Scientist: What is the target, and where does the binder sit?

Colleague: It is a bacterial CoA-binding protein. The site lies toward its C-terminal end and combines strands, loops and short helical stretches. All structures and effects on binding here are a model's educated guesses, not measurements.

Scientist: The target sequence is MKPTIAIVGASTNRSKFGNRAVRAYARQGYDVYPIHPQAQTVEGLRAYPTIQDVPVAELDRVSFYVPPAVGLQVIGDVAKKQVREVWLNPGAESPELIAKGQALGLNMVVACSIVDIGEDPHRLDPR

The starting design, an 84-residue minibinder, is MILEKLRELYEEALRILRSSGSSSSSENARELQREFLRILEAFRSGKIRQVRERLMKLYSRFPDREFKRVINRMFSEVEKYLSQ

A model of the two together, with the target as the first chain:
Amino acid sequence: MKPTIAIVGASTNRSKFGNRAVRAYARQGYDVYPIHPQAQTVEGLRAYPTIQDVPVAELDRVSFYVPPAVGLQVIGDVAKKQVREVWLNPGAESPELIAKGQALGLNMVVACSIVDIGEDPHRLDPR
Amino acid sequence: MILEKLRELYEEALRILRSSGSSSSSENARELQREFLRILEAFRSGKIRQVRERLMKLYSRFPDREFKRVINRMFSEVEKYLSQ
Repeated sequence: MKPTIAIVGASTNRSKFGNRAVRAYARQGYDVYPIHPQAQTVEGLRAYPTIQDVPVAELDRVSFYVPPAVGLQVIGDVAKKQVREVWLNPGAESPELIAKGQALGLNMVVACSIVDIGEDPHRLDPR
Repeated sequence: MILEKLRELYEEALRILRSSGSSSSSENARELQREFLRILEAFRSGKIRQVRERLMKLYSRFPDREFKRVINRMFSEVEKYLSQ
């Protein structure tokens, strides 16, 4: 069974970490659900406007590449899914967001989700 | 403040390697100590590419999952510092 990840703050810009994360996780065999408010696809994968639009009830990981203020707006929707881990990458976390996620019963991990699967985020060049 | 956080994480990583029960634990601890000093030197000299490369090398060096999570936290603290 392939592990699953939703990437909040996925990007069509290949230099952004939200794009690099899509590519890294896809290469490592994850079923990847890019979350992007407007794009239909990210790196050839179907993209979804919100986490609620993702067509699975359970996710192994949700990884955030948005500023904490945006994270605060969407973390409640993440809590409506069965999520094993919520990853707050550098620049995406704040004490308030961490506390809110914990109060919602989410397993909050403050670290780089790309590094966790053994990839170097700075070696995921645009091409 | 960043240096204090990195030192705390280093001490945690060191504790993990020393508690492994491996016959190599002393050598591994010395290797970690040397690499941490080189990371600090690179950081203080502004050699950010070297800091990133050395942290990723250290991440890959030992198979222990808890060790890898500590090194990831070091990497993440550096990236957070640099983004602000």

How are variants judged?

Colleague: Each is compared with the reference, the best design so far, initially the starting one.

Scientist: Does S83A, in the binder's helix 4, make it less effective at binding?

Colleague: No, it is predicted to be about equally effective. Neither serine nor alanine makes steady contact with the target, so the hydroxyl seems dispensable. The reference keeps S83.

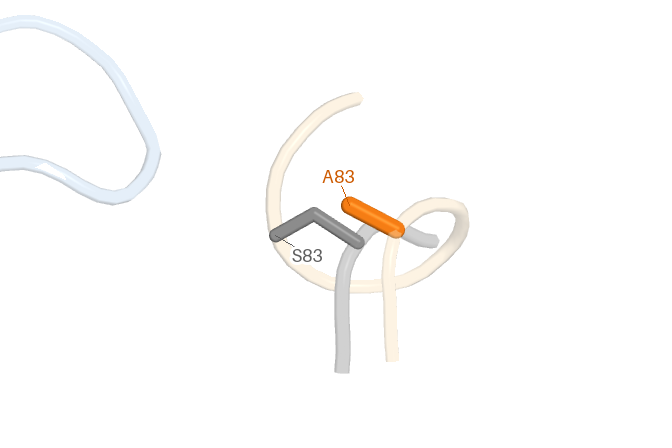
S83A, with the old side chain gray and the new one orange; target residues, blue in close-ups, are too distant to appear here. Dashes in these pictures mark polar contacts in a single prediction; some don't hold up in repeat predictions, and the text doesn't count them.

Scientist: Does E79N, also in helix 4, leave affinity intact?

Colleague: No, predicted affinity drops sharply. The binder's E79 rests against the target's P90 and H122 and hydrogen-bonds to that histidine. Asparagine is shorter and uncharged, so it may not sustain those contacts, and the variant cannot be placed reliably.

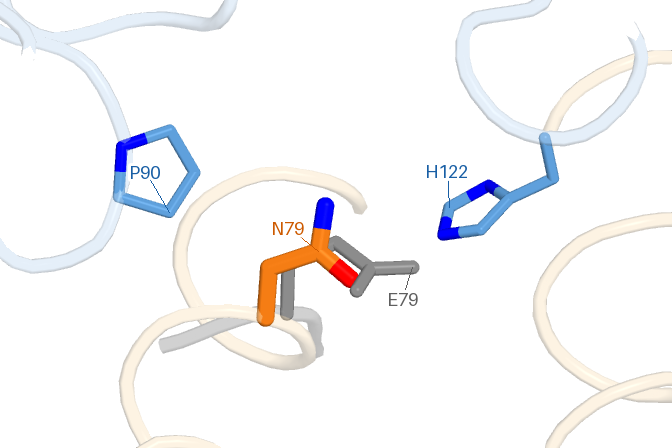
E79N with the target's P90 and H122.

Scientist: Verdict on M56F, in helix 3?

Colleague: Detrimental, by prediction. Methionine lies against the target's V115 and D120. Phenylalanine keeps D120 and reaches G118 and E119 but loses V115, while the binder's N72 picks up the target's A111. A rigid ring perhaps cannot settle against the valine as a flexible chain does.

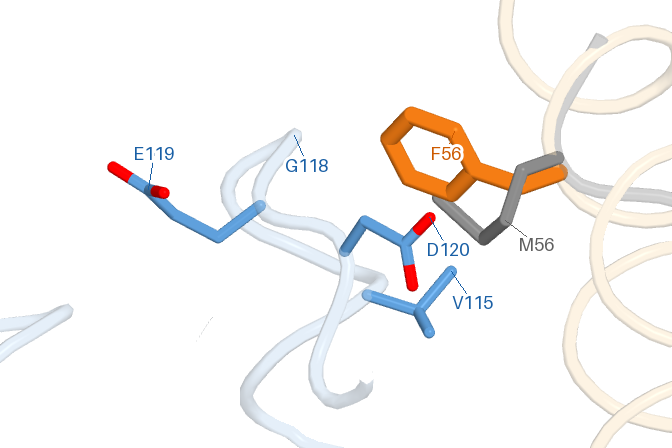
M56F with the target's V115, G118, E119 and D120.

Scientist: Is Y59Q, in helix 3, likely to strengthen binding?

Colleague: No, the model suggests it weakens it greatly. Tyrosine covers the target's V115 and hydrogen-bonds to the backbone of V115 and D116. Glutamine can form hydrogen bonds too, yet no convincing complex emerges, so the broad ring may be what it lacks.

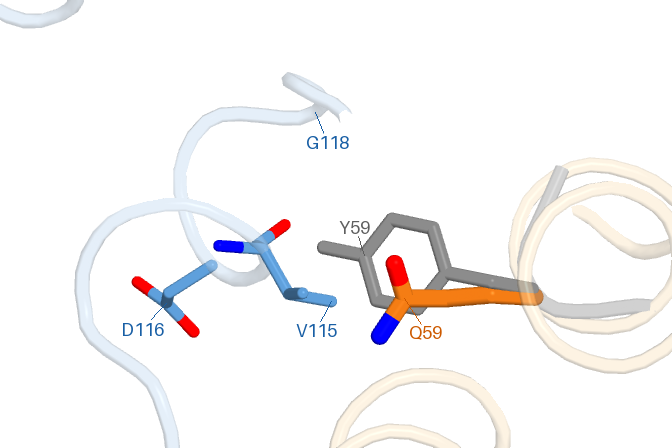
Y59Q, overlaid on the reference pose, with the target's V115, D116 and G118.

Scientist: Does E79D make the binder less effective?

Colleague: Yes, much less in the prediction, and its placement becomes uncertain. Aspartate keeps the negative charge but is one carbon shorter. Together with E79N, this suggests that reaching the target's P90 and H122 takes glutamate's length.

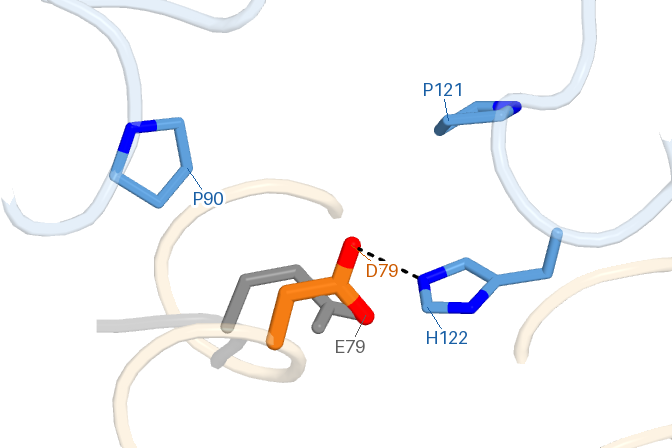
E79D with the target's P90, P121 and H122.

Scientist: Does R52F, in helix 3, preserve affinity?

Colleague: Yes, computed affinity is about the same. Arginine both leans on the target's H122 and hydrogen-bonds to it. Phenylalanine keeps only the packing, so a flat face against the histidine may suffice. With no clear gain, R52 stays.

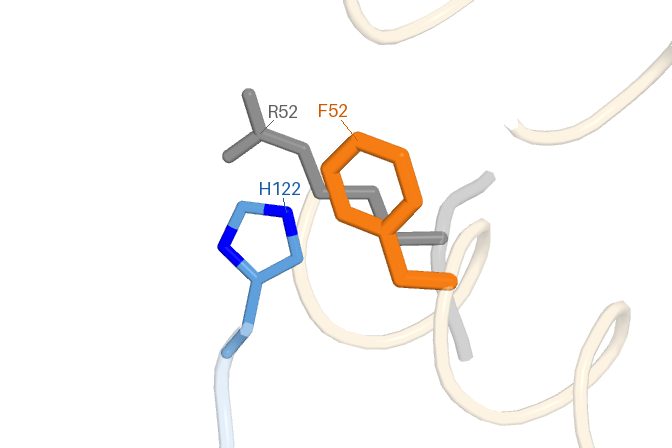
R52F with the target's H122.

Scientist: What is the verdict on M56Y?

Colleague: Strongly detrimental, as modelled. No dependable pose remains to replace methionine's fit against the target's V115 and D120. Tyrosine presumably shares phenylalanine's awkward bulk and adds a hydroxyl that needs a partner.

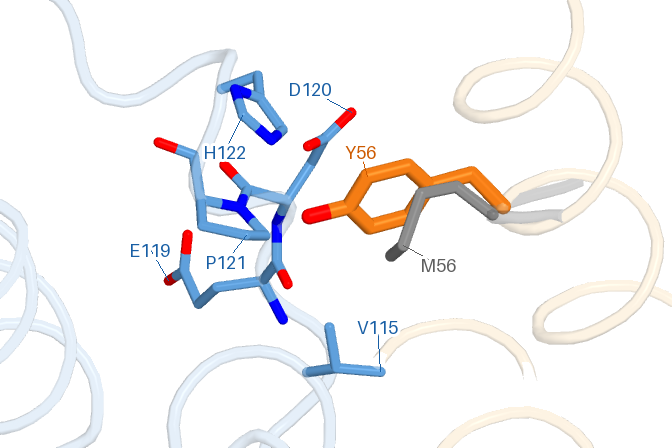
M56Y, overlaid on the reference pose, with the target's V115, E119, D120, P121 and H122.

Scientist: Is R52Q likely to tighten binding?

Colleague: No, binding is expected to be far weaker, with no well-defined complex. Arginine and phenylalanine both offer the target's H122 a large, flat group. Glutamine's smaller amide probably covers too little of it, despite its ability to hydrogen-bond.

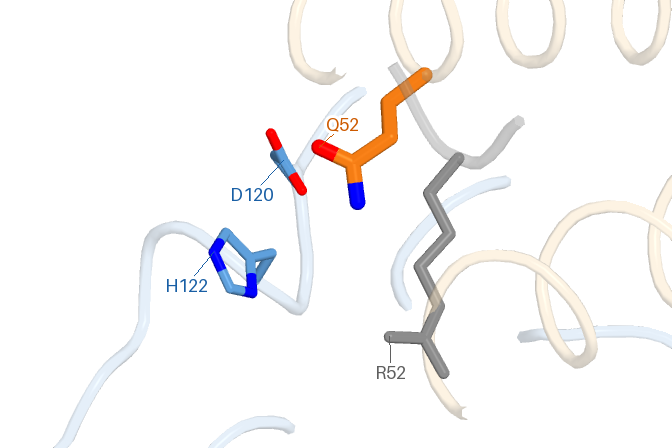
R52Q with the target's D120 and H122.

Scientist: Does M56K reduce the binder's effectiveness?

Colleague: Yes, the predicted loss is large, and the model cannot settle on a pose. Lysine is flexible like methionine and could in principle pair with the target's D120. But the position also touches the hydrophobic V115, where a charge is probably costly to bury.

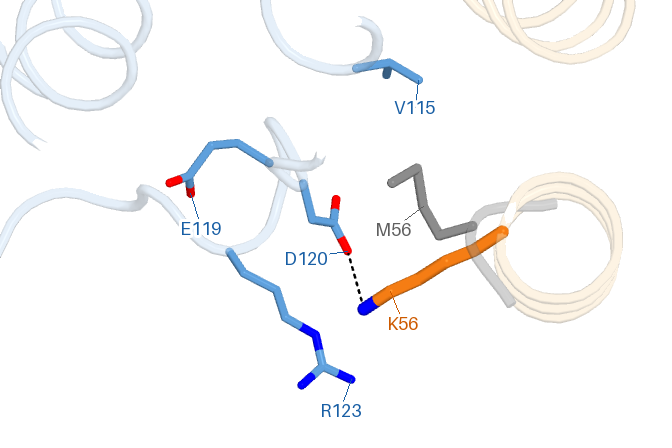
M56K with the target's V115, E119, D120 and R123.

Scientist: Does affinity survive K80V, in helix 4?

Colleague: No, it falls steeply in the prediction. Lysine forms a salt bridge with E93 in a target loop. Valine cannot, and it also suits helices less well. Either could explain why the variant finds no reliable position.

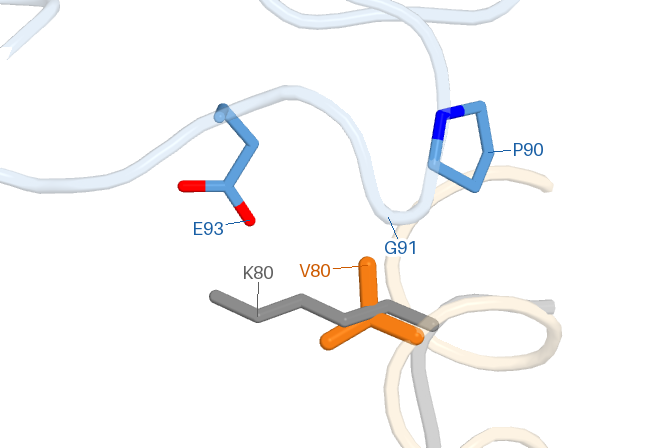
K80V, overlaid on the reference pose, with the target's P90, G91 and E93.

Scientist: Verdict on N72I, in helix 4?

Colleague: Predicted to be very detrimental. Asparagine nestles against the target's C112 and V115 and hydrogen-bonds to the C112 backbone. Isoleucine's branched, nonpolar side chain cannot make that bond, which may be why no credible pose appears.

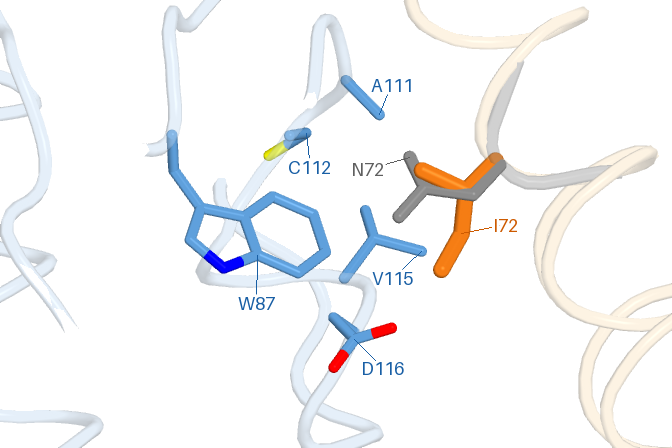
N72I, overlaid on the reference pose, with the target's W87, A111, C112, V115 and D116.

Scientist: Is Y59F likely to strengthen binding?

Colleague: Yes, the prediction improves, and this variant becomes the reference. The backbone hydrogen bonds go, but the ring lies against the target's V115 and D116, and the binder's N72 gains contact with A111. Alongside Y59Q, this points to the ring as the useful part. The hydroxyl's bonds may not have repaid the cost of stripping away its water.

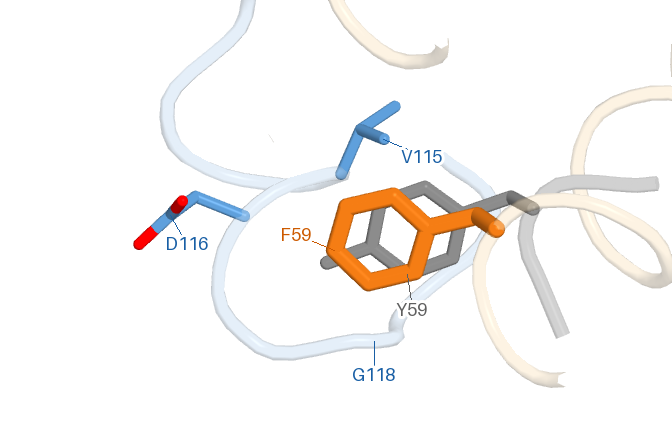
Y59F with the target's V115, D116 and G118.

Scientist: Does E79F make this new reference less effective?

Colleague: Yes, it is computed to be far less effective, without a trustworthy pose. A ring might pack against the target's P90 and H122, but it cannot supply glutamate's hydrogen bond. The three substitutions suggest that both reach and a polar tip matter here.

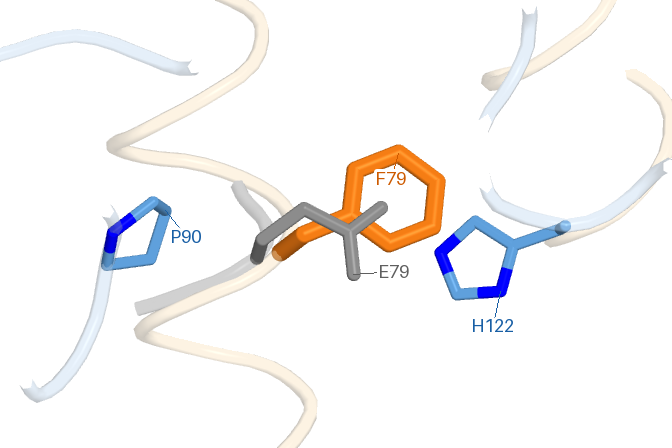
E79F, overlaid on the reference pose, with the target's P90 and H122.

Scientist: Does F75M, in helix 4, leave affinity intact?

Colleague: No, modelled affinity drops a long way. In the reference, phenylalanine spans the target's V115, P121 and H122. Methionine keeps only V115, and the binder's M56 loses its own contact with that valine. The ring seems to fill a space that a slender chain cannot.

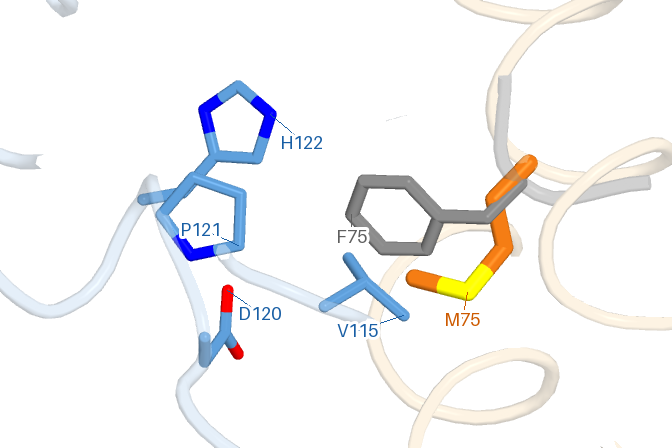
F75M with the target's V115, D120, P121 and H122.

Scientist: And the verdict on N72R?

Colleague: Severely detrimental, according to the model, which finds no clear pose. Asparagine now fits against the target's A111, C112 and V115 while bonding to the C112 backbone. Arginine can donate hydrogen bonds but is probably too long. With N72I, this suggests a need for something compact and polar.

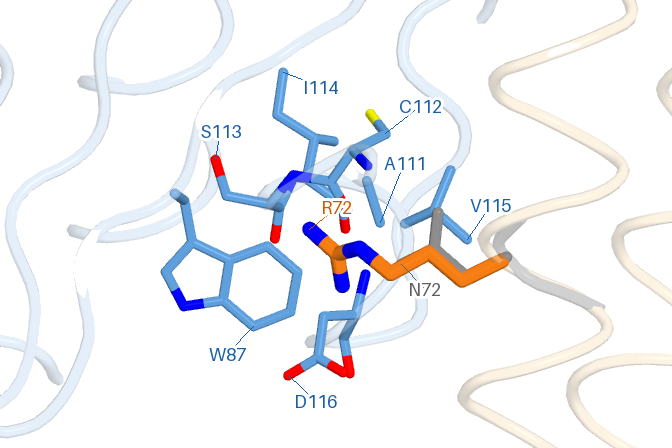
N72R, overlaid on the reference pose, with the target's W87, A111, C112, S113, I114, V115 and D116.

Scientist: Is F75Y likely to strengthen binding?

Colleague: Yes, a gain is predicted, so it joins Y59F in the reference. The ring keeps the target's V115 and P121, gives up H122, and adds packing and a hydrogen bond to D120. The binder's F59 also gains G118, while its R69 loses a salt bridge to D116. The new hydroxyl plausibly pays off because a carboxylate is there to receive it.

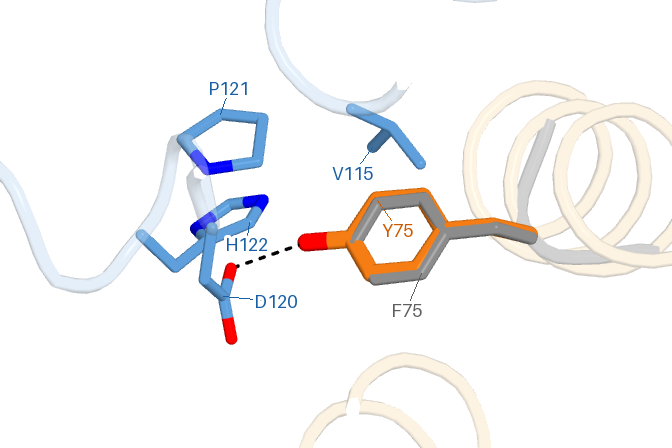
F75Y with the target's V115, D120, P121 and H122.

Scientist: Does R69M, in helix 4, make the binder less effective?

Colleague: No, it is predicted to be more effective, and the mutation is kept. Both side chains lie against W87 and V109 on the target's strands, so the contacts alone do not explain the gain. Arginine's initial salt bridges to the target's E85 and D116 are already gone, and an uncharged chain may better suit this hydrophobic patch.

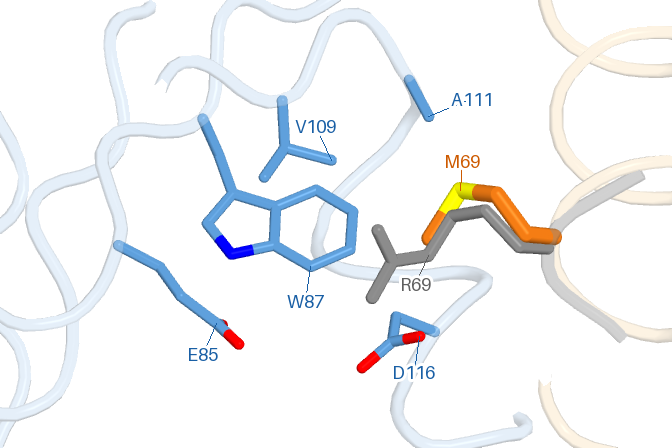
R69M with the target's E85, W87, V109, A111 and D116.

Scientist: Which design is best overall?

Colleague: The one combining Y59F, F75Y and R69M. It is predicted to bind far better than the starting design, with a confidently modelled interface.

Its sequence is MILEKLRELYEEALRILRSSGSSSSSENARELQREFLRILEAFRSGKIRQVRERLMKLFSRFPDREFKMVINRMYSEVEKYLSQ

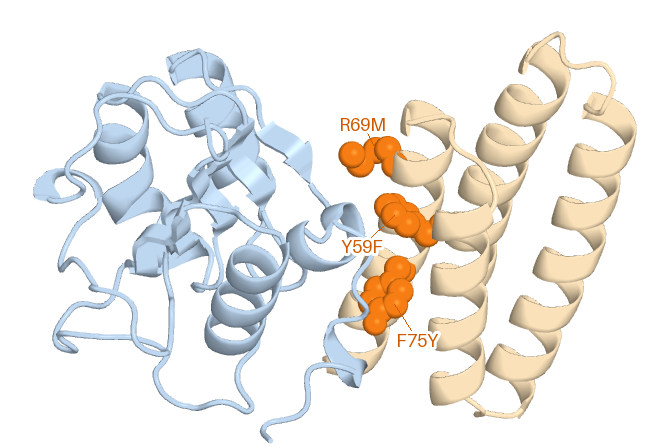
The final complex, with the target pale blue, the binder pale orange and side chains that differ from the start as orange spheres.

Scientist: So what does this target want from a binder?

Colleague: The predictions favor surrounding the target's V115 with a flexible, nonpolar methionine at binder position 56 and aromatic rings at 59 and 75. Phenylalanine does best at 59, and tyrosine at 75, where it hydrogen-bonds to the target's D120. Methionine at 69 suits the target's W87 and V109.

Among the binder's polar residues, they favor a compact N72 for the target's C112 backbone, a full-length E79 for P90 and H122, and K80 opposite E93. Position 52 needs a large, flat group against H122, either arginine or phenylalanine. The binder's S76 also bonds to the C112 backbone, and its E53 and R65 pair with the target's R123 and D116, though those three positions are untested.

The predictions argue against rings or lysine at 56, giving up the rings at 59 or 75, and glutamine at 52. They also disfavor branched or long replacements at 72, shorter or nonpolar ones at 79, and valine at 80.